# Nanobody swaps on a helix-and-loop surface of a DUF5615 protein

The surface in question is a patch where helices meet loops on a DUF5615 domain-containing protein from Verrucomicrobiae. It mixes small and greasy side chains with several arginines, so a binder meets both oily and positively charged ground. The binder is a nanobody that covers this patch with its three variable loops, CDR1, CDR2 and CDR3.

The structures and the binding outcomes here all come from computation; none was measured in a laboratory.

Target sequence: MSELCLHLDEDAEAHALVRALRDRGVDVTTTSEEGLVEVSDEGQLDWAAAAGRVLLTYNAADFCRLHANRIQTGRHHAGIIVAEQQRLPVGELMRRVLRIRARLSAEVMRDRIEFLNRW

Starting nanobody sequence: EVQLQASGGGLVQAGGSLRLSCAASRSLSRFLDFGWYRQAPGKQRELVASIDSDGDTYYPDSVKGRFAISRDNAENTVYLQMNSLKPEDTAVYYCNTLTWSVKDFWGQGTQVTVSS

Folding the sequences together gives this model.
Amino acid sequence: MSELCLHLDEDAEAHALVRALRDRGVDVTTTSEEGLVEVSDEGQLDWAAAAGRVLLTYNAADFCRLHANRIQTGRHHAGIIVAEQQRLPVGELMRRVLRIRARLSAEVMRDRIEFLNRW
Amino acid sequence: EVQLQASGGGLVQAGGSLRLSCAASRSLSRFLDFGWYRQAPGKQRELVASIDSDGDTYYPDSVKGRFAISRDNAENTVYLQMNSLKPEDTAVYYCNTLTWSVKDFWGQGTQVTVSS
Repeated sequence: MSELCLHLDEDAEAHALVRALRDRGVDVTTTSEEGLVEVSDEGQLDWAAAAGRVLLTYNAADFCRLHANRIQTGRHHAGIIVAEQQRLPVGELMRRVLRIRARLSAEVMRDRIEFLNRW
Repeated sequence: EVQLQASGGGLVQAGGSLRLSCAASRSLSRFLDFGWYRQAPGKQRELVASIDSDGDTYYPDSVKGRFAISRDNAENTVYLQMNSLKPEDTAVYYCNTLTWSVKDFWGQGTQVTVSS
């Protein structure tokens, strides 16, 4: 059973969130730090999958579409967590991310999409 | 280890204003965020304002435009300015903070009563 490693999409990499996750010992990469700013949403998902990382994003529409396409075509990803477009306080984001991490392993998150508003 | 002291509550007429203060025993930079919560009798505690280390604020719709959170790093104090108060705002107000490891600390409550 493997702990979740996260990749934060450009819209999700606020400094407070990244620092708080890392201070809690969560393995986090960001689009900016990895030099992926110009890479498409599909390229981000492919990169995250190759790195074994669950992608955290605010872009529900694009990543729900990418998820559905991969399920239909037998392609795979390492997991997606969708944050609400409404801004939540960073503490509430953290509580919900940590609940997912406590309950779902990296193996369980494969090919799965989770919505923070349900956690 | 961390102590929060809330003050500034009281009795006010509807339409009036109050300013709550929350003094922290540590530098505000030690914390991920600060929040003000309220609890009326028989209701769950609810968040009414927060400010994080990036300076981003949050307000629920019930208070948006009427309440403003701010902080003074030199005084280690967080404020809640409450304007256009309504009887529905009557509650015990608590300040709260989270450490960077998401550990909660709470102040004692301060009563706010808004008379019609």

Residues are numbered sequentially along each chain, not by an antibody scheme. On the target, the patch includes A16, R19, A20, D23 and R24 on one side, and P89, V90, G91, M94 and R95 on the other. The template is the best design so far by prediction, beginning with the starting nanobody. Each variant changes the template of its moment.

## S50K with L98S

Problem: The first variant makes two swaps in the nanobody, S50K in CDR2 and L98S in CDR3. Would this pair disrupt binding to the target?

Solution: Yes, binding is predicted to be badly disrupted, and the template stays as it is. In the template, the binder's S50 only grazes the target's P89, while L98 rests against G91 and R95. With both swaps in place, the model settles on no reliable placement, so the new contacts are unknown. S50K adds a positive charge near an arginine-rich patch and L98S removes a greasy side chain; either could plausibly hurt, and this pair cannot say which does.

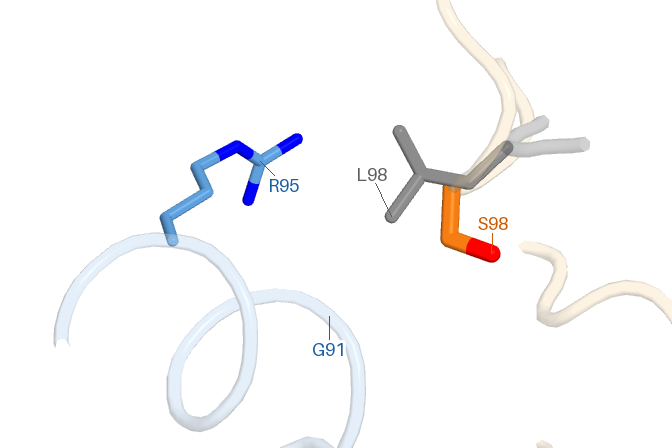
Close-up of L98S, the variant laid onto the earlier design's pose, with target residues G91 and R95; the old side chain is gray, the new one orange and the target's residues blue. Each close-up shows one of several predicted models, with close polar atoms joined by dashes; a bond that most other predictions lack is treated as absent in the text.

## S50T with K103D

Problem: S50 in CDR2 becomes threonine, and K103 in CDR3 becomes aspartate. Predict the consequence of S50T with K103D for target engagement.

Solution: Probably stronger engagement, and this variant becomes the template. S50 touches P89 only lightly, whereas T50 makes a fuller contact with it, as its extra methyl group might allow. Neither K103 nor D103 has a steady target contact, though trading a positive for a negative charge may suit the arginines nearby. The gain comes despite the loss of a hydrogen bond from the side chain of D33 to the backbone of the target's G91. The two swaps arrive together, so the credit cannot be divided.

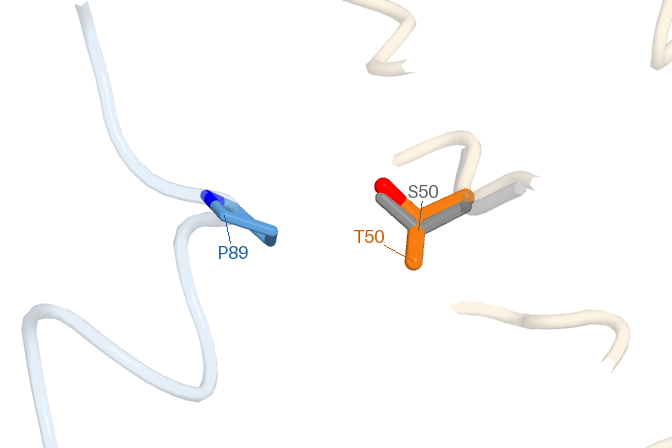
Close-up of S50T, with target residue P89.

## L32F

Problem: L32 sits in CDR1 of the nanobody, and here it becomes phenylalanine. Might the L32F variant be expected to bind the target more poorly?

Solution: Yes, much poorer binding is expected, so the template is kept. L32 nestles among the target's A16, A20 and V90. For F32 the model finds no dependable pose, which leaves its contacts unknown. Both side chains are greasy, so the likelier problem is size: the larger aromatic ring may not fit where leucine does.

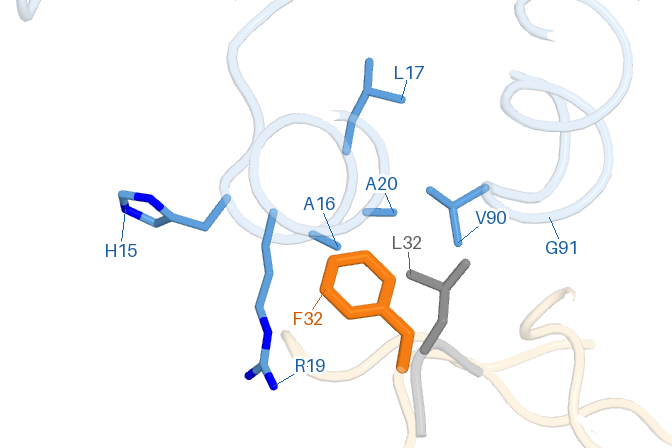
Close-up of L32F, the variant laid onto the earlier design's pose, with target residues including A16, A20, V90 and G91.

## L32Y with Y58L

Problem: One variant carries L32Y in CDR1 and Y58L in CDR2. For my report I need a short answer, if you would be so kind: what is the expected effect of this pair on binding?

Solution: It is expected to diminish binding severely, and the template does not change. L32 touches A16, A20 and V90, and Y58 lies against P89. Once both are swapped, the predicted complex is too uncertain to read new contacts from. The pair puts a bulky, partly polar ring in leucine's place and removes a ring from beside the proline. Either change may contribute, and nothing here separates them.

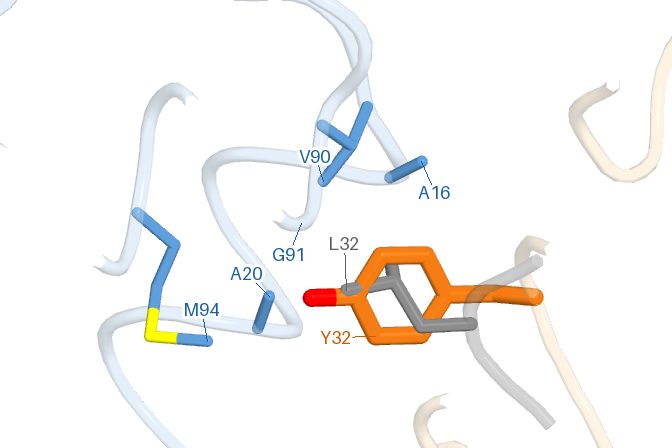
Close-up of L32Y, with target residues A16, A20, V90, G91 and M94.

## W100L with V102Y

Problem: Two CDR3 residues change at once, W100 to leucine and V102 to tyrosine. True or false: the variant with W100L and V102Y binds the target less tightly than the template does.

Solution: True, it is predicted to bind far less tightly, so the template holds. W100 spans A16, R19, A20 and D23 on the target, and V102 meets M94. The variant yields no trustworthy pose in which to trace either new side chain. Losing the broad aromatic surface at position 100 is one plausible reason, but V102Y changes at the same time and may share the blame.

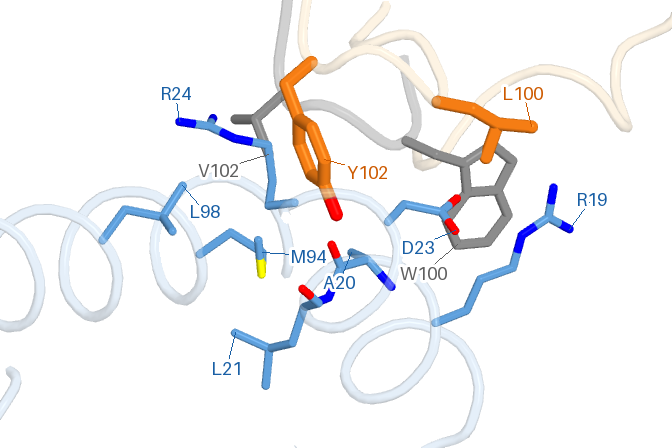
Close-up of V102Y and W100L, the variant laid onto the earlier design's pose, with target residues including R19, A20, D23 and M94.

## T50V

Problem: The threonine now at position 50 in CDR2 becomes valine. Comment on whether T50V favours or disfavours binding to the target.

Solution: It strongly disfavours binding, according to the prediction, and T50 remains in the template. T50 touches P89, but with V50 the model cannot place the binder with confidence. Threonine and valine are close in size, and the plain difference is threonine's polar hydroxyl. That group probably matters, although the listed contacts do not show how.

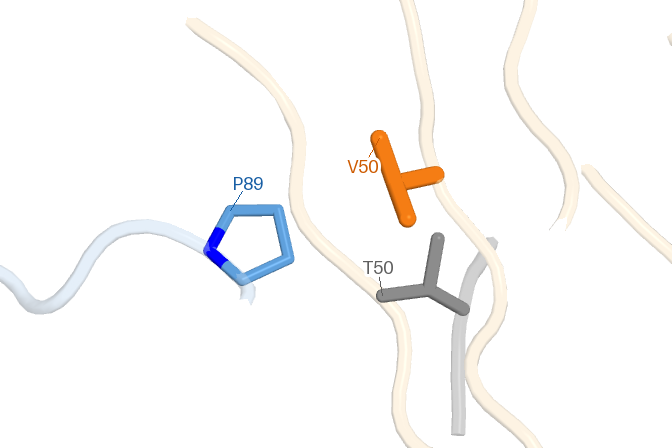
Close-up of T50V, with target residue P89.

## L98I with W100I

Problem: Two large CDR3 side chains, L98 and W100, both become isoleucine. Would L98I with W100I disrupt binding to the target?

Solution: Yes, the prediction is of heavily disrupted binding, and the template is unchanged. L98 normally touches G91 and R95, while W100 covers A16, R19, A20 and D23. In the variant the nanobody takes up a different pose: I98 sits against the target's R99, and I100 makes only slight contact with A102 and R103. Isoleucine is greasy but has no aromatic ring, which may leave position 100 with too little to hold on to. The shared change at L98 keeps that reading tentative.

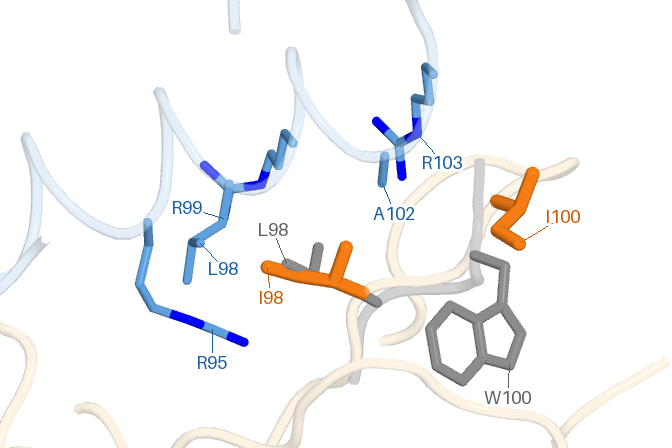
Close-up of W100I and L98I, the old binder laid onto the new pose, with target residues R95, L98, R99, A102 and R103.

## Y58F

Problem: Y58, in CDR2, becomes phenylalanine and so loses only its hydroxyl group. Predict the consequence of Y58F for target engagement.

Solution: Probably no real change in engagement, so the template keeps Y58. The tyrosine lies against P89, and F58 keeps that contact while also touching R87. The ring, present in both, is probably what counts here, and the hydroxyl appears dispensable.

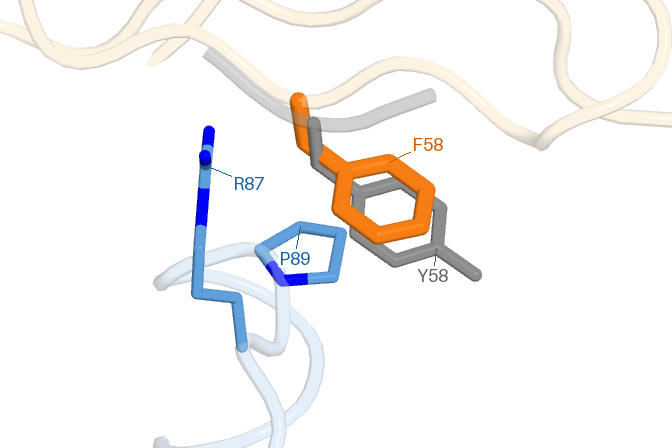
Close-up of Y58F, with target residues R87 and P89.

## W100Y

Problem: W100, in CDR3, becomes tyrosine, which is smaller but still aromatic. Might the W100Y variant be expected to bind the target more poorly?

Solution: No; it should bind better by this prediction, and W100Y joins the template. W100 contacts A16, R19, A20 and D23. Y100 gives up A16 but keeps the other three. A ring with a polar hydroxyl may suit a spot that has charged R19 and D23 beside small A20.

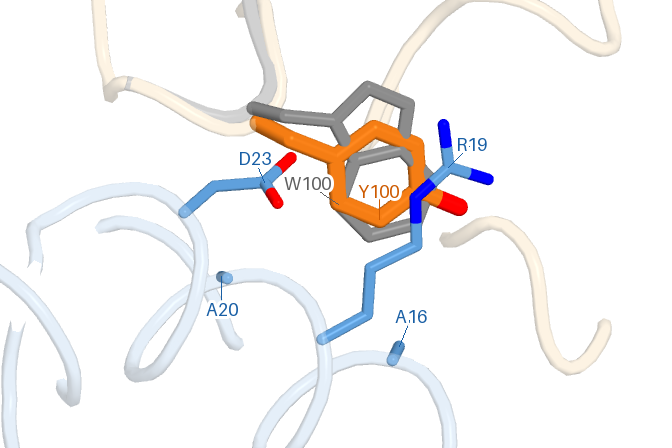
Close-up of W100Y, with target residues A16, R19, A20 and D23.

## Y58W with V102M

Problem: Y58 in CDR2 becomes tryptophan, while V102 in CDR3 becomes methionine. For my report, a short answer again, please: what is the expected effect of Y58W with V102M on binding?

Solution: It is expected to enhance binding, and both swaps pass into the template. Y58 touches P89 alone, whereas W58 reaches L88 as well. V102 touches M94, and M102 adds R24 and G91. Larger greasy side chains at both places probably cover more of the target, but the two swaps come as a pair and their shares are unknown.

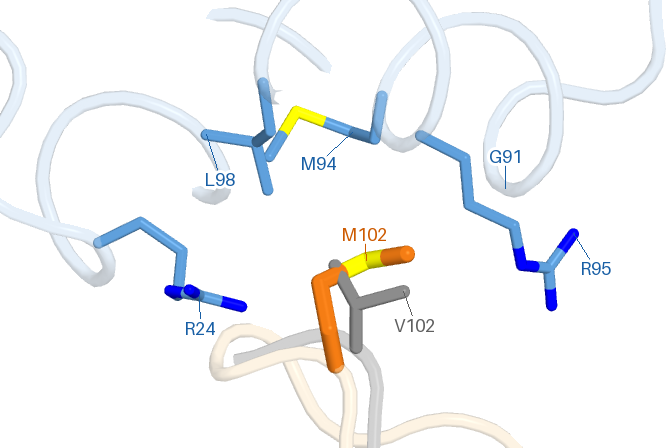
Close-up of V102M, with target residues R24, G91, M94, R95 and L98.

## S101Y

Problem: S101, in CDR3, becomes tyrosine. True or false: the S101Y variant binds the target less tightly than the template does.

Solution: False; binding is predicted to be roughly equal, and the template keeps S101. This residue's backbone makes a hydrogen bond to the target's R24. Y101 keeps that bond, and its side chain also touches D23 and R24. Since the bond comes from the backbone, it can survive a change of side chain; the added contact brings no clear predicted benefit.

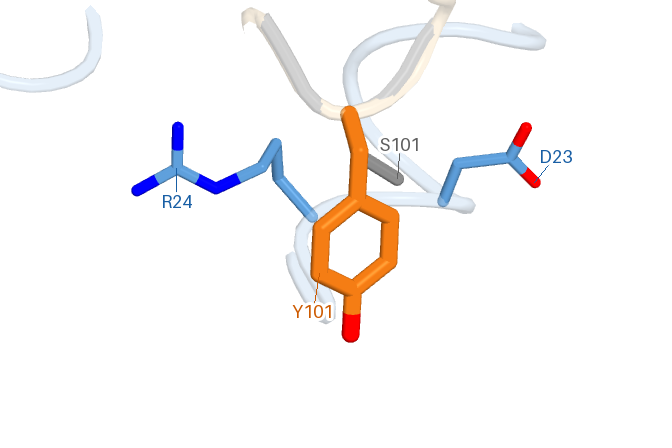
Close-up of S101Y, with target residues D23 and R24.

## Y100L

Problem: The tyrosine now at position 100 in CDR3 becomes leucine, with nothing else altered. Comment on whether Y100L favours or disfavours binding to the target.

Solution: It disfavours binding by a wide margin in the prediction, so Y100 stays. Y100 touches R19, A20 and D23, while the L100 variant gives no pose firm enough to interpret. Leucine is greasy but lacks both the ring and the hydroxyl. As this swap stands alone, the predicted loss belongs to position 100, probably because the ring is gone.

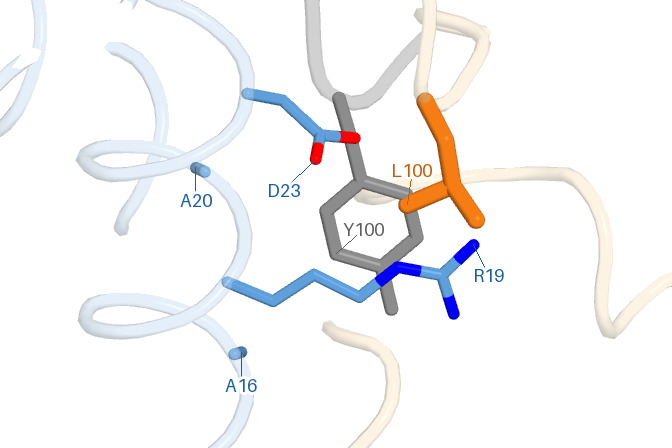
Close-up of Y100L, the variant laid onto the earlier design's pose, with target residues A16, R19, A20 and D23.

## W58R with Y100L

Problem: W58 in CDR2 becomes arginine, and Y100L appears again in CDR3. Would W58R with Y100L disrupt binding to the target?

Solution: Yes, severe disruption is predicted, and the template is retained. W58 covers L88 and P89, and Y100 contacts R19, A20 and D23. The model offers no clear arrangement for the doubly changed binder. Y100L alone is already predicted to be very damaging, so this result says little about W58R, although another positive charge near the target's arginines seems unpromising.

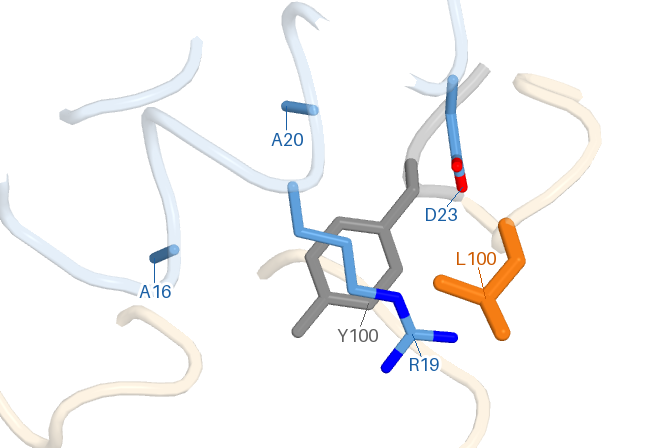
Close-up of Y100L, the variant laid onto the earlier design's pose, with target residues A16, R19, A20 and D23.

## S29G with S101T

Problem: S29 in CDR1 becomes glycine, and S101 in CDR3 becomes threonine. Predict the consequence of S29G with S101T for target engagement.

Solution: Probably little or no change in engagement, so the template stands. S29 has only a faint contact with R19, and G29 has the same. T101 keeps the backbone hydrogen bond to R24 and adds a contact with D23. The essentials are preserved, which fits the level outcome.

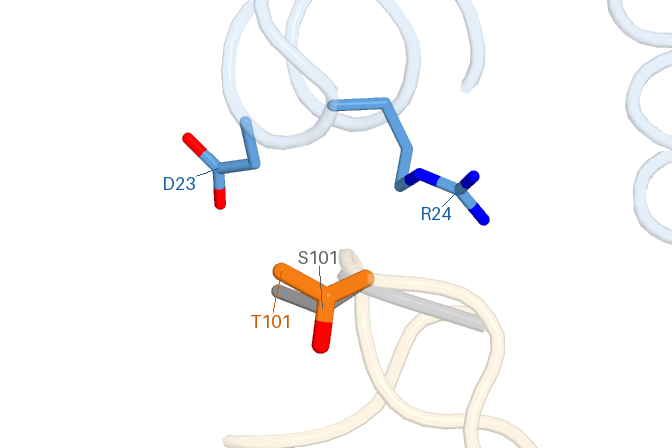
Close-up of S101T, with target residues D23 and R24.

## D33Y

Problem: D33, an acidic residue in CDR1, becomes tyrosine. Might the D33Y variant be expected to bind the target more poorly?

Solution: Yes, far poorer binding is expected, and D33 stays in the template. The contacts do not explain this well. D33 touches V90, and Y33 touches both V90 and G91. The variant even gains a salt bridge between the binder's D104 and the target's R95, while M102 loses its contact with G91. One possible reason is the loss of a negative charge facing an arginine-rich patch.

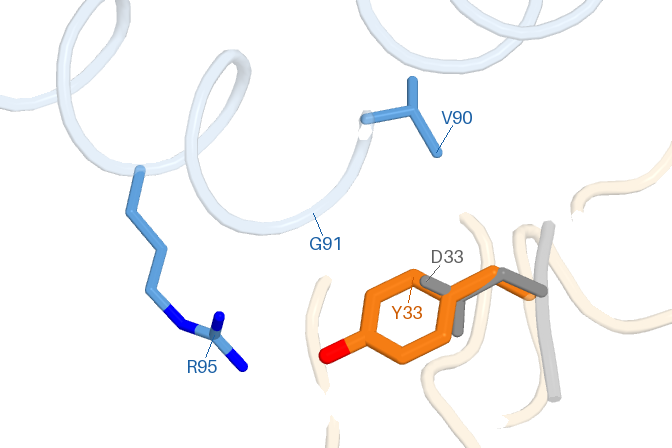
Close-up of D33Y, with target residues V90, G91 and R95.

## L32A with S101R

Problem: L32 in CDR1 becomes alanine, and S101 in CDR3 becomes arginine. For my report, one more short answer, if you would be so kind: what is the expected effect of L32A with S101R on binding?

Solution: It is expected to diminish binding greatly, leaving the template in place. L32 fits against A16, A20 and V90, and the backbone of S101 bonds to R24. No believable pose emerges for the variant, so the fate of these contacts is unknown. Alanine may be too small to fill leucine's place, and R101 brings a positive charge close to R24; the pair does not reveal which matters more.

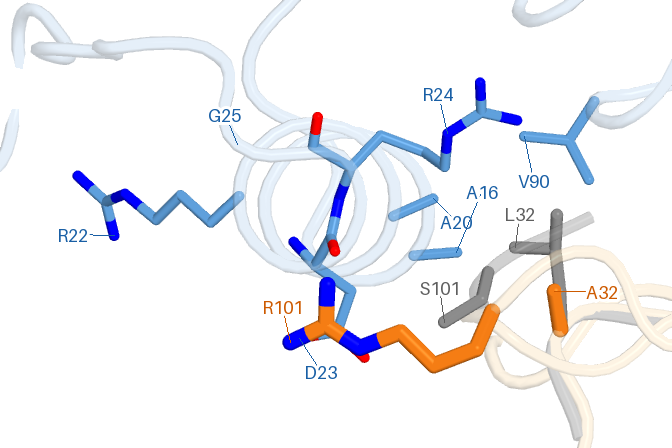
Close-up of L32A and S101R, the variant laid onto the earlier design's pose, with target residues including A16, A20, D23, R24 and V90.

## The template after the last variant

The best design by prediction is the one that brings in Y58W with V102M, on top of S50T, K103D and W100Y. It is predicted to bind far better than the starting nanobody, and its modelled interface is a confident one.

Final nanobody sequence: EVQLQASGGGLVQAGGSLRLSCAASRSLSRFLDFGWYRQAPGKQRELVATIDSDGDTWYPDSVKGRFAISRDNAENTVYLQMNSLKPEDTAVYYCNTLTYSMDDFWGQGTQVTVSS

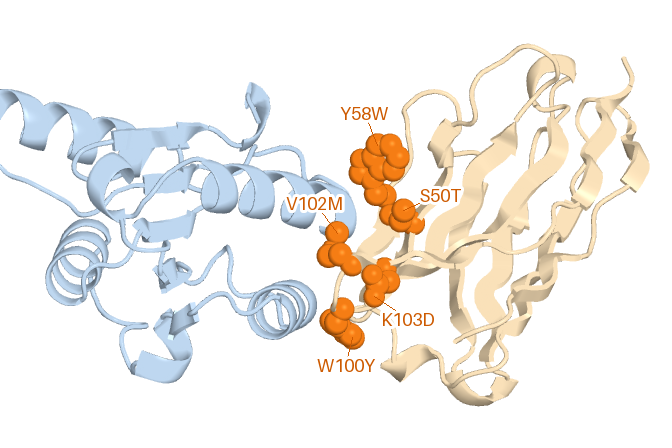
The whole final complex, with the target pale blue, the binder pale orange, and the side chains that differ from the start shown as orange spheres.

## What this target wants from a binder

The predictions favor leucine at position 32, set among A16, A20 and V90. Phenylalanine alone is predicted to do much worse there; tyrosine and alanine also fare badly, but only alongside other swaps. At position 100 they favor an aromatic side chain, with tyrosine ahead of tryptophan, and leucine is best avoided. At position 58 a ring beside P89 looks right: tyrosine and phenylalanine score as equals, and tryptophan belongs to an improved pair.

Position 50 favors threonine over valine, which suggests a small side chain with a hydroxyl. Position 102 seems to welcome methionine near R24, G91 and M94, though its gain is shared with Y58W. Position 101 works mainly through its backbone, so serine, threonine and tyrosine all appear acceptable. L98 changes only in company, so its own importance stays open.

Acidic residues suit this arginine-rich patch. Replacing D33 with tyrosine is predicted to be costly, and D103 arrives with a gain it shares with T50. D52 touches V90, and the side chain of D54 bonds to the backbone of H15 and A16; neither is ever varied, so keeping them is simply the cautious choice. Added positive charge is a poor bet, although every swap to lysine or arginine here comes with a second change that could also be at fault.